# Substitutions in a minibinder against a Shewanella exonuclease domain-containing protein

A leucine on a short helical turn, just past the end of a strand, marks this site on an exonuclease domain-containing protein from Shewanella. The starting 79-residue minibinder meets it with both side chains and backbone. Every structure here, and every gain, loss or tie, is computed rather than measured.

Target sequence: MIKKWLNHFHPLTRLNKARQDYIAAHPQLPDFLLALLTQPLPELGAKVTELTYLSLDIETSGLDAKQDHILSVGYVTMRGKRIDLASVGHTYIKGVVRPETAVINHIMPQMVNRAQKLDIVMEHLFRQMQGKLLLVHGKQVEQQFIDHYLMKKYQLPPMPLLWLDTLAIEKSMTLNKASQQDGDYRLISIRQRYGLPEYHGHSASVDAVATAELYLALCTKLFGNQTGEIKQVYRP

Starting binder sequence: MARLDDMTDEEVEARAEEFIRALKANADSPDSPLTPEEKREPPSPQSRQGIIEMIRAGLIKEPFIDLDRVLARIERNRR

Predicted starting complex, target first:
Amino acid sequence: MIKKWLNHFHPLTRLNKARQDYIAAHPQLPDFLLALLTQPLPELGAKVTELTYLSLDIETSGLDAKQDHILSVGYVTMRGKRIDLASVGHTYIKGVVRPETAVINHIMPQMVNRAQKLDIVMEHLFRQMQGKLLLVHGKQVEQQFIDHYLMKKYQLPPMPLLWLDTLAIEKSMTLNKASQQDGDYRLISIRQRYGLPEYHGHSASVDAVATAELYLALCTKLFGNQTGEIKQVYRP
Amino acid sequence: MARLDDMTDEEVEARAEEFIRALKANADSPDSPLTPEEKREPPSPQSRQGIIEMIRAGLIKEPFIDLDRVLARIERNRR
Repeated sequence: MIKKWLNHFHPLTRLNKARQDYIAAHPQLPDFLLALLTQPLPELGAKVTELTYLSLDIETSGLDAKQDHILSVGYVTMRGKRIDLASVGHTYIKGVVRPETAVINHIMPQMVNRAQKLDIVMEHLFRQMQGKLLLVHGKQVEQQFIDHYLMKKYQLPPMPLLWLDTLAIEKSMTLNKASQQDGDYRLISIRQRYGLPEYHGHSASVDAVATAELYLALCTKLFGNQTGEIKQVYRP
Repeated sequence: MARLDDMTDEEVEARAEEFIRALKANADSPDSPLTPEEKREPPSPQSRQGIIEMIRAGLIKEPFIDLDRVLARIERNRR
């Protein structure tokens, strides 16, 4: 009884209400955005090992969505405890790759030819999100750039999406560290502290895989031999 | 590994094609992430590019990374 009453105030319950209100306020949502908002959120007690995740990373020219651009998008699907490398995707955004990074050779023309217009990339990304929980490291960048895109393209306010954030999860485990020196919560630094391998390069798809690996390590640290629940890793 | 810096872009593309063929050979697996349409058609440009980026990063060796492999990598690195 009391546990069910407290669950009405849980952030996931509030997120479900926000989705329903958003749909009601925007009756002309494109079908692929409506599909994101109408799929059921997990129950508060859903086991993390029974959920499907889209690990997502975007690379940007800077940290301000109003002034900076998305350079590339990368993602991978993780089902429960398994990262499916066959599901990986990566796309460079056409027209934003800067020449200061390289002198173009025969390989660069093939990479440029695979770059896509932002609208095509973003629609693909939204379709990849369907049926999956979003997993990121430091959600502010992904959230800000996606929100800005929605506003510019569709004149939509920020969408109430479920974000799982490995940075926030790691921070939540650093109790009573406020009197210590600032922690380094960069993806590479946390991975090193957990003993995870270092990968070459920093492409969006590689970082998406790296984030999913970190999530598995974090869940092991949090839950040990027990299976955790989604409410224990969701940090709004 | 040590050979990642020696791979030409043609060799990376060839390795990507090998991985794609292995995926299609295993297309009937219930664990396959591919939609029914993807099982019958070439990978999207996005999927192909993602495979290429993983090969360059030295990451792709098998179609999955599961928890046991994550934990085993952690144990090796603690030494």

That leucine is the target's Leu85. All substitutions are in the binder, and each variant is built on and compared with the reference, the best design so far.

## Serine in place of Pro63, asparagine in place of Asp66

How does this variant compare with the reference in predicted affinity? It matches it closely. The binder shifts, losing the backbone hydrogen bond from position 63 to the target's Leu85, while Asn66 leaves the target's Arg82 and only grazes Pro197. New contacts may compensate, including a salt bridge from the binder's Glu38 to the target's Arg79.

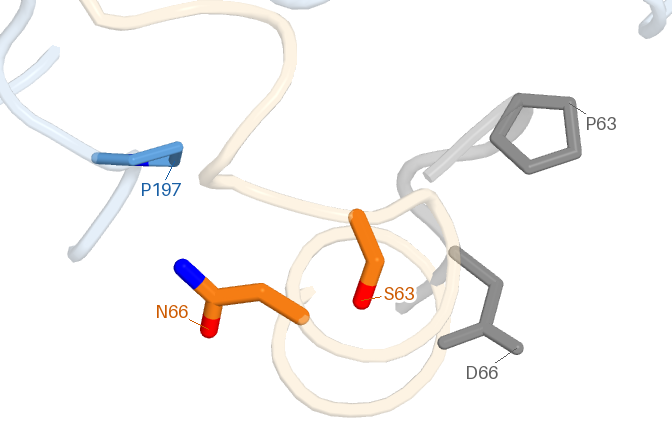
Ser63 and Asn66 near the target's Pro197, with old side chains gray (overlaid on the new pose), new ones orange and target residues blue. Only one of the repeated predictions is pictured each time, with dashes for its possible hydrogen bonds; the discussion ignores those that don't recur across predictions.

## Lysine in place of Arg48, aspartate in place of Glu53

Does this variant gain or lose predicted affinity? It loses affinity, and has no reliable pose. In the reference's third helix, Glu53 hydrogen-bonds to the target's Tyr92 and lies against His90 and Ser203. Aspartate may be too short for this, though Lys48, which keeps a positive charge near the target's Arg114, could also contribute.

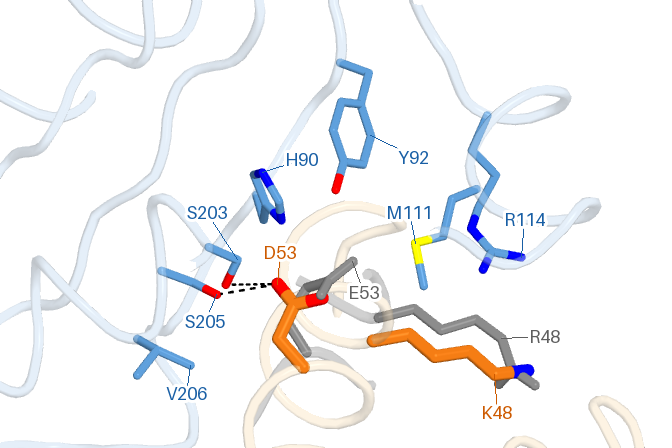
Lys48 and Asp53 with the target's His90, Tyr92, Arg114 and Ser203.

## Arginine in place of Ala57

Is this substitution expected to improve, impair or maintain binding? It likely impairs it, and the binder cannot be placed with confidence. Ala57 rests on the target's Val206 and forms a backbone hydrogen bond with His200. So close an approach probably leaves little room for arginine.

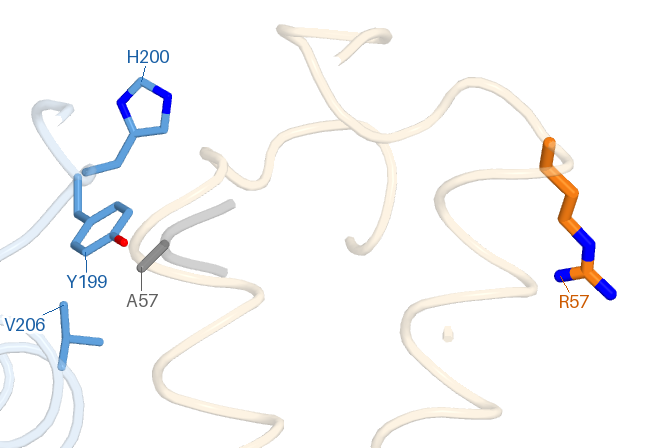
Arg57, overlaid on the earlier pose, with the target's Tyr199, His200 and Val206.

## Alanine in place of both Asp31 and Arg56

Does this pair weaken the binder's predicted hold? No, the hold is about the same. The loop residue Asp31 gives up its salt bridge with the target's Arg82, and position 56 loses a faint touch on His200. The bridge seems dispensable here, although a new hydrogen bond from the binder's Glu53 to the target's Ser203 may offset it.

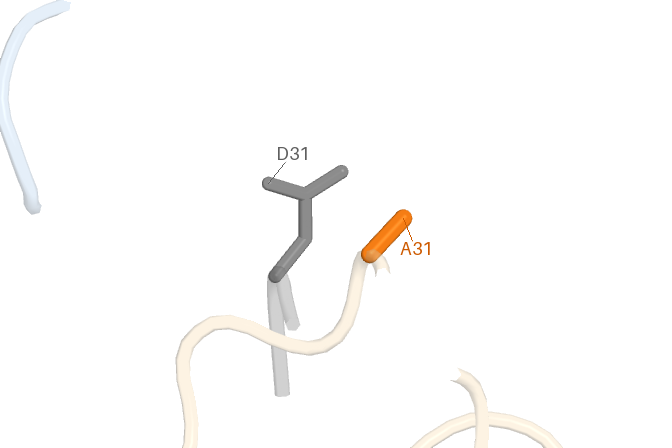
Alanine in place of Asp31, with the old binder overlaid on the new pose and no target residue close enough to draw.

## Leucine in place of Glu53, tyrosine in place of Leu67

Does this pair reduce predicted binding? Yes, by a large margin, and no dependable pose emerges. Leucine cannot make Glu53's hydrogen bond to the target's Tyr92. Leu67, in the last helix, fits against the target's Lys81 and Leu216, where a tyrosine ring may be too bulky. Either substitution could be responsible.

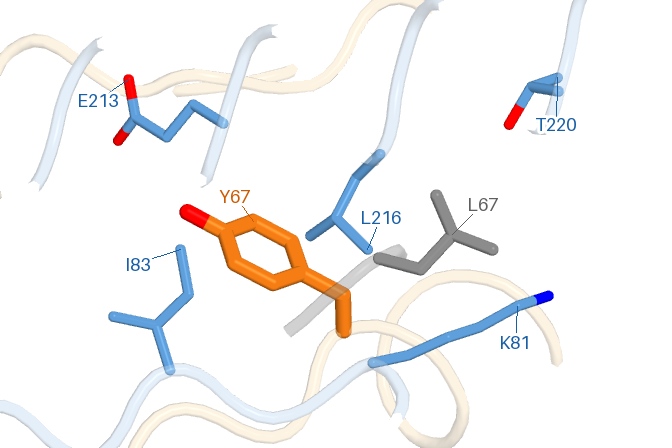
Tyr67 with the target's Lys81, Ile83, Leu216 and Thr220.

## Leucine in place of Pro45

How does the modelled affinity of this variant compare with the reference? The two are nearly level. Pro45, in the third helix, only brushes the target's His90, and leucine finds no lasting contact, so little seems to depend on this side chain.

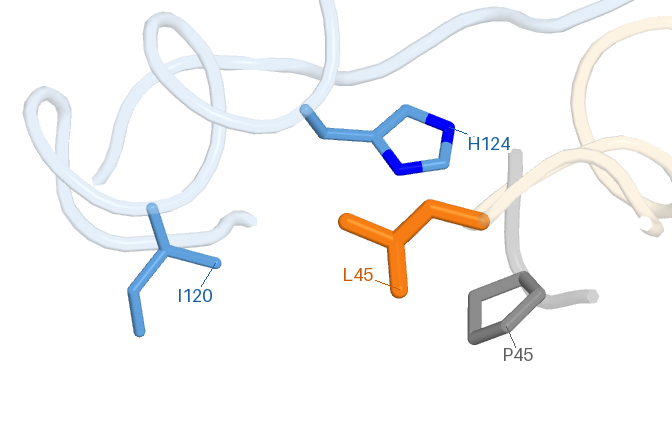
Leu45 near the target's Ile120 and His124, with the old binder overlaid on the new pose.

## Asparagine in place of Gln49, glutamate in place of Gly50

Is affinity predicted to rise or fall with this pair? It falls, and the pose becomes uncertain. Gln49 lies against the target's His90 and Tyr92, while Gly50 skims Val88, Gly89, His90 and Ser205. Glutamate may crowd that narrow space, or the shorter asparagine may lose its reach.

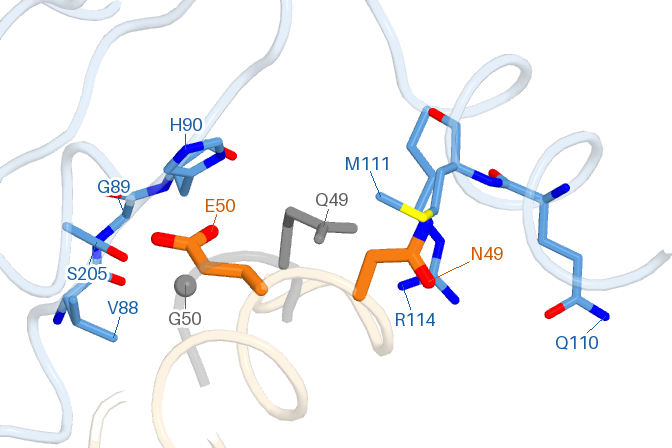
Asn49 and Glu50, overlaid on the earlier pose, with the target's Val88, Gly89, His90 and Ser205.

## Aspartate in place of Glu53, glutamine in place of Ile65

Should this pair improve, impair or maintain binding? It is predicted to impair it, leaving no trustworthy pose. Ile65 pairs its strand backbone with the target's Ile83 and nestles against Ile83, Leu85 and Glu213. A polar amide probably suits that largely hydrophobic patch poorly, but the shortened side chain at 53 is also a suspect.

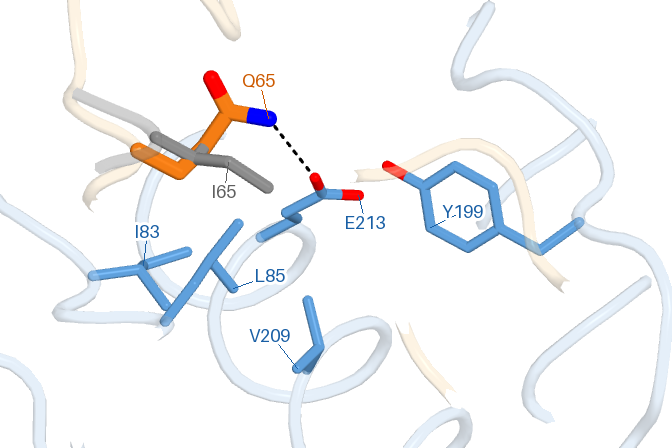
Gln65 with the target's Ile83, Leu85, Val209 and Glu213.

## Aspartate in place of Arg48, glutamine in place of Glu53

Does this pair loosen the modelled hold on the target? Yes, the hold is greatly reduced, with no reliable pose. An acid near the target's Arg114 looks attractive on charge alone. However, aspartate favors helices less than arginine does, and Gln53 removes the charge beside the target's His90 and Tyr92; the two effects cannot be separated.

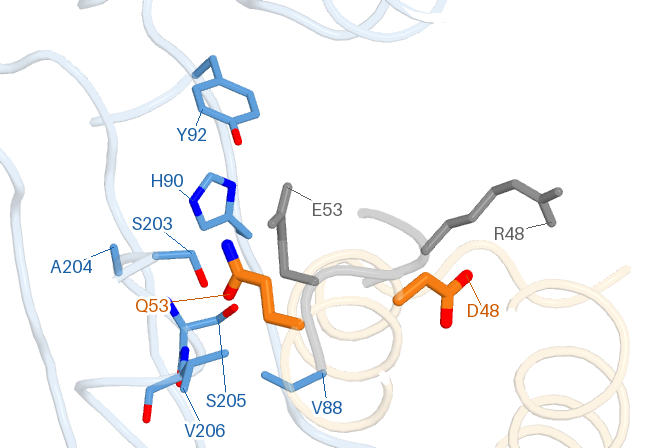
Asp48 and Gln53, overlaid on the earlier pose, with the target's His90, Tyr92 and Ser203.

## Glutamine in place of Arg48

Does this substitution reduce computed binding? No, binding holds. Glutamine removes the like-charge pairing with the target's Arg114 and makes only slight contact with it. That repulsion apparently costs little, and position 48 does not seem to need a positive charge.

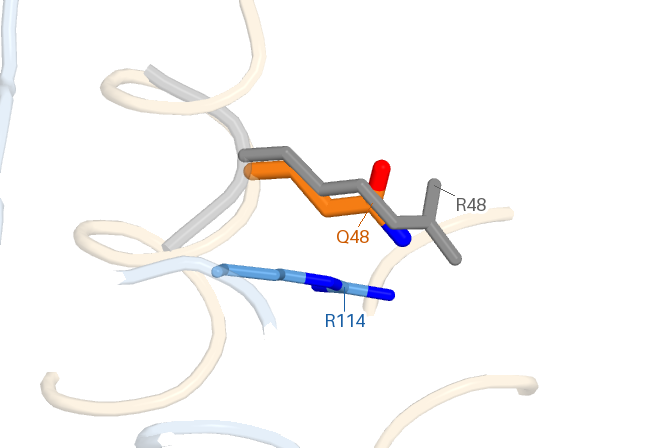
Gln48 with the target's Arg114.

## Glutamate in place of Ser32

How does this variant measure up in predicted affinity? It falls short of the reference, and its placement is uncertain. Ser32 sits in a loop and has no persistent contact with the target, so the contacts do not explain the loss.

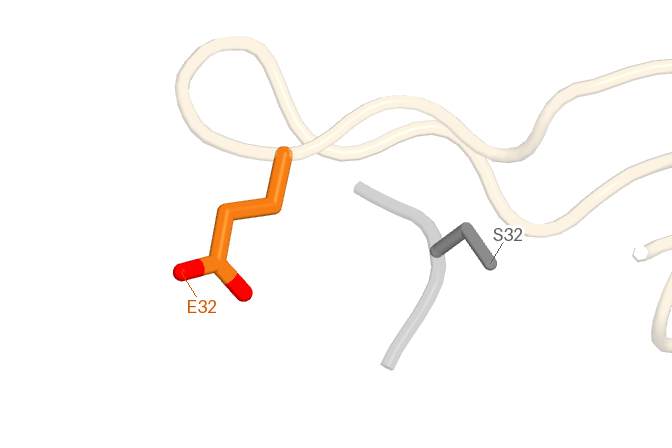
Glu32, overlaid on the earlier pose, with no target residue close enough to draw.

## Proline in place of Leu4, methionine in place of Ser47

Does this variant gain or lose modelled affinity? It gains, and becomes the reference. Ser47 only grazes the target's Val88 and Gly89, whereas the longer, nonpolar methionine settles on Ala86. The binder's Leu34 also reaches that alanine, and its Asp31 adds a backbone hydrogen bond with the target's Arg82. Pro4 loses a marginal touch on the target's His200. Better packing is a plausible cause, but neither substitution is tested alone.

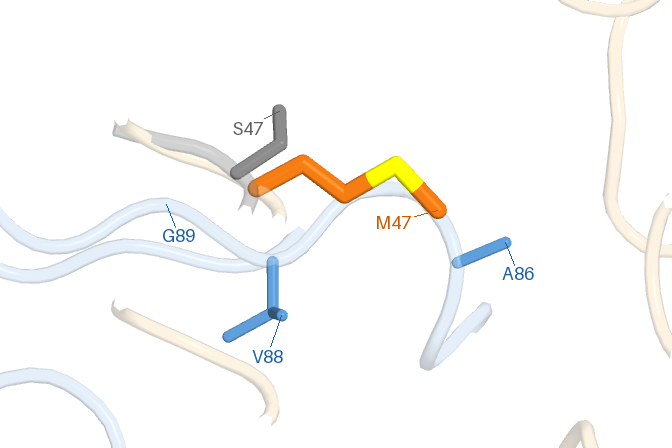
Met47 with the target's Ala86, Val88 and Gly89.

## Glycine in place of Asp66

Is this substitution predicted to improve, impair or maintain binding? It likely impairs it. Position 66 loses contact with the target's Arg82, and the binder's Asp31, Leu34 and Leu59 each lose an interaction too. Since the earlier Asn66 variant also leaves Arg82 without a penalty, glycine's flexibility in this short strand may be the greater problem.

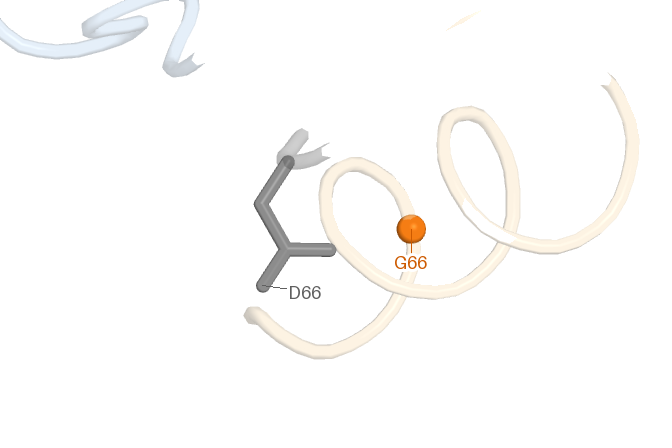
Glycine in place of Asp66, with the old binder overlaid on the new pose and no target residue close enough to draw.

## Isoleucine in place of Thr35, glutamine in place of Glu53

Does this pair weaken the computed hold? Yes, the hold is reduced. Ile35 loses threonine's light touch on the target's Arg79, and the binder's Asp31 loses its backbone hydrogen bond with Arg82. Yet Gln53 keeps glutamate's contacts, adds one with the target's Met111 and hydrogen-bonds to Ser203. The missing charge or the altered loop could be the cause.

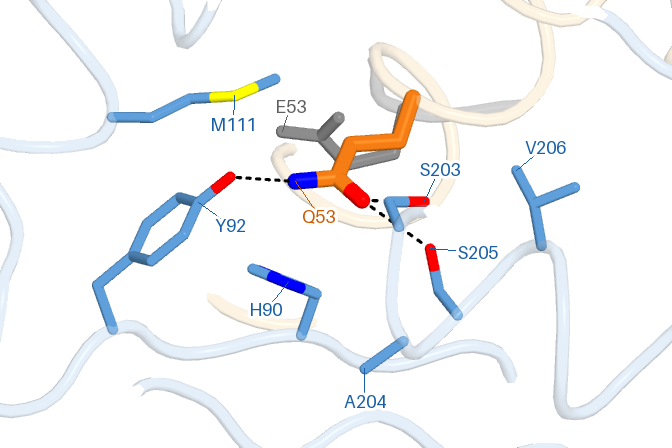
Gln53 with the target's His90, Tyr92, Met111 and Ser203.

## Glutamine in place of Arg73

Does this substitution reduce predicted binding? No, it increases it, and is carried forward. In the last helix, Gln73 stays against the target's Pro197 but gives up arginine's hydrogen bond to Tyr199 and salt bridge with Glu213. The binder shifts: its Phe19 meets the target's Leu85, and its Asp31 and Pro33 move over to the target's His124 and Lys117. The gain may come from this repositioning.

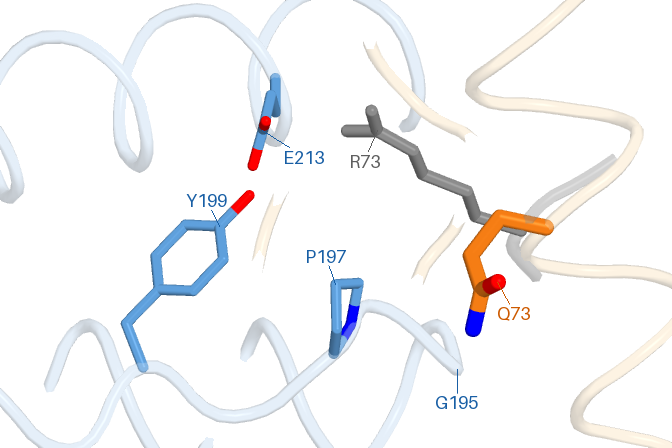
Gln73 with the target's Pro197, Tyr199 and Glu213.

## Valine in place of Pro33

Where does this variant stand in predicted affinity? It outperforms the reference and replaces it. The pose shifts again, and position 33 leaves the target's Lys117, Val121 and His124 for Thr77, Arg79 and Asp84. It also forms a backbone hydrogen bond with Asp84, perhaps helped by valine having the backbone NH that proline lacks. The binder's Asp31 regains its salt bridge with the target's Arg82, and its Leu23 reaches the target's Leu85.

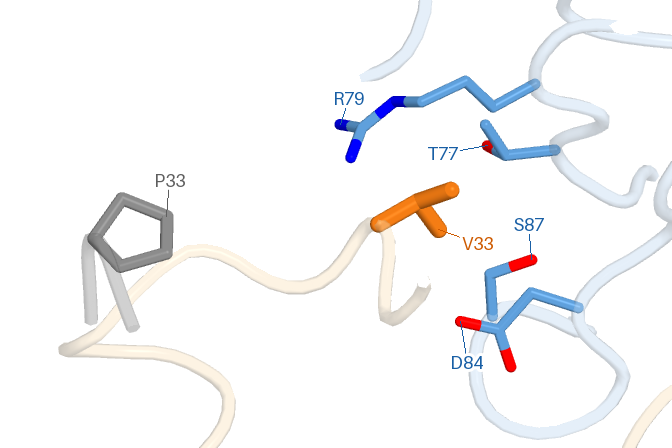
Val33 with the target's Thr77, Arg79 and Asp84, the old binder overlaid on the new pose.

## Isoleucine in place of Leu59

Does this variant gain or lose computed affinity? Neither; affinity is conserved, and leucine stays. Both side chains cover the target's Tyr199 and Val209 from a binder loop. Isoleucine adds Val206, while the binder's Asp66 loses a salt bridge with the target's Arg82. Either hydrophobic shape seems to fit.

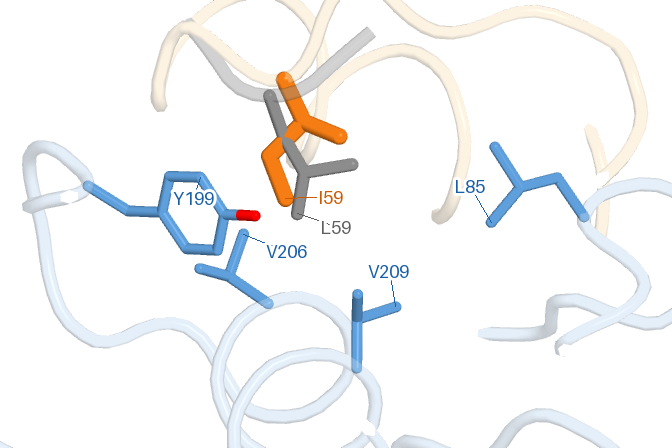
Ile59 with the target's Tyr199, Val206 and Val209.

## Valine in place of Ile51, aspartate in place of Glu62

Is this pair expected to improve, impair or maintain binding? It likely improves it, and both substitutions are kept. Val51, in the third helix, makes less contact with the target's Val88 than isoleucine does, and position 62 only brushes the target's Leu85 with either acid. The contacts do not account for the gain.

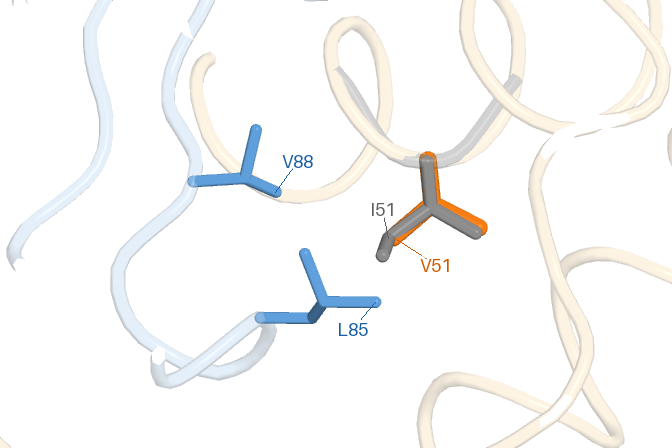
Val51 with the target's Leu85 and Val88.

## What this target wants from a binder

The best design carries Pro4, Val33, Met47, Val51, Asp62 and Gln73. It is predicted to bind far better than the start, with a confidently modelled interface.

Final binder sequence: MARPDDMTDEEVEARAEEFIRALKANADSPDSVLTPEEKREPPSPQMRQGVIEMIRAGLIKDPFIDLDRVLAQIERNRR

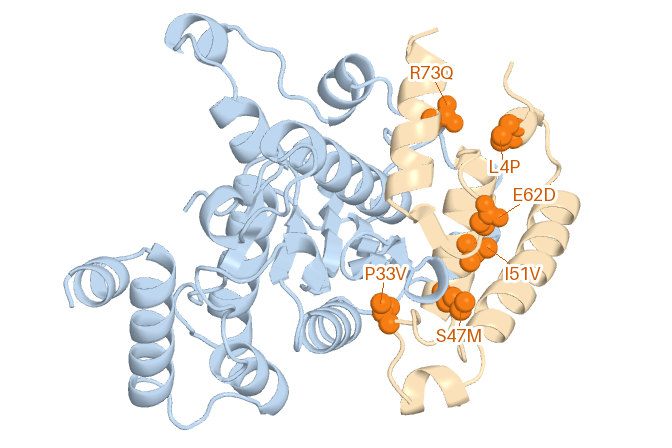
The final complex, with the target pale blue, the binder pale orange and the side chains that differ from the start as orange spheres.

The predictions favor nonpolar cover over the target's Leu85, Ala86 and Val88, supplied by the binder's Phe19, Leu23, Leu34, Met47, Met54 and Ile65. Hydrophobic side chains at 59 and 67 extend it to the target's Val209 and Leu216. Backbone hydrogen bonds from binder positions 46, 57, 63, 65 and 67 line the site, and valine at 33 adds another.

Beside the target's His90 and Tyr92, the safest choices are Gln49, Gly50 and Glu53. Every variant that alters them fares worse, though always with a second substitution present. Salt bridges appear less important, as neutral glutamine is tolerated at 48 and preferred to arginine at 73.

The predictions argue against arginine at 57, glycine at 66 and glutamate at 32 and, less certainly, against a polar side chain at 65 or a bulky ring at 67.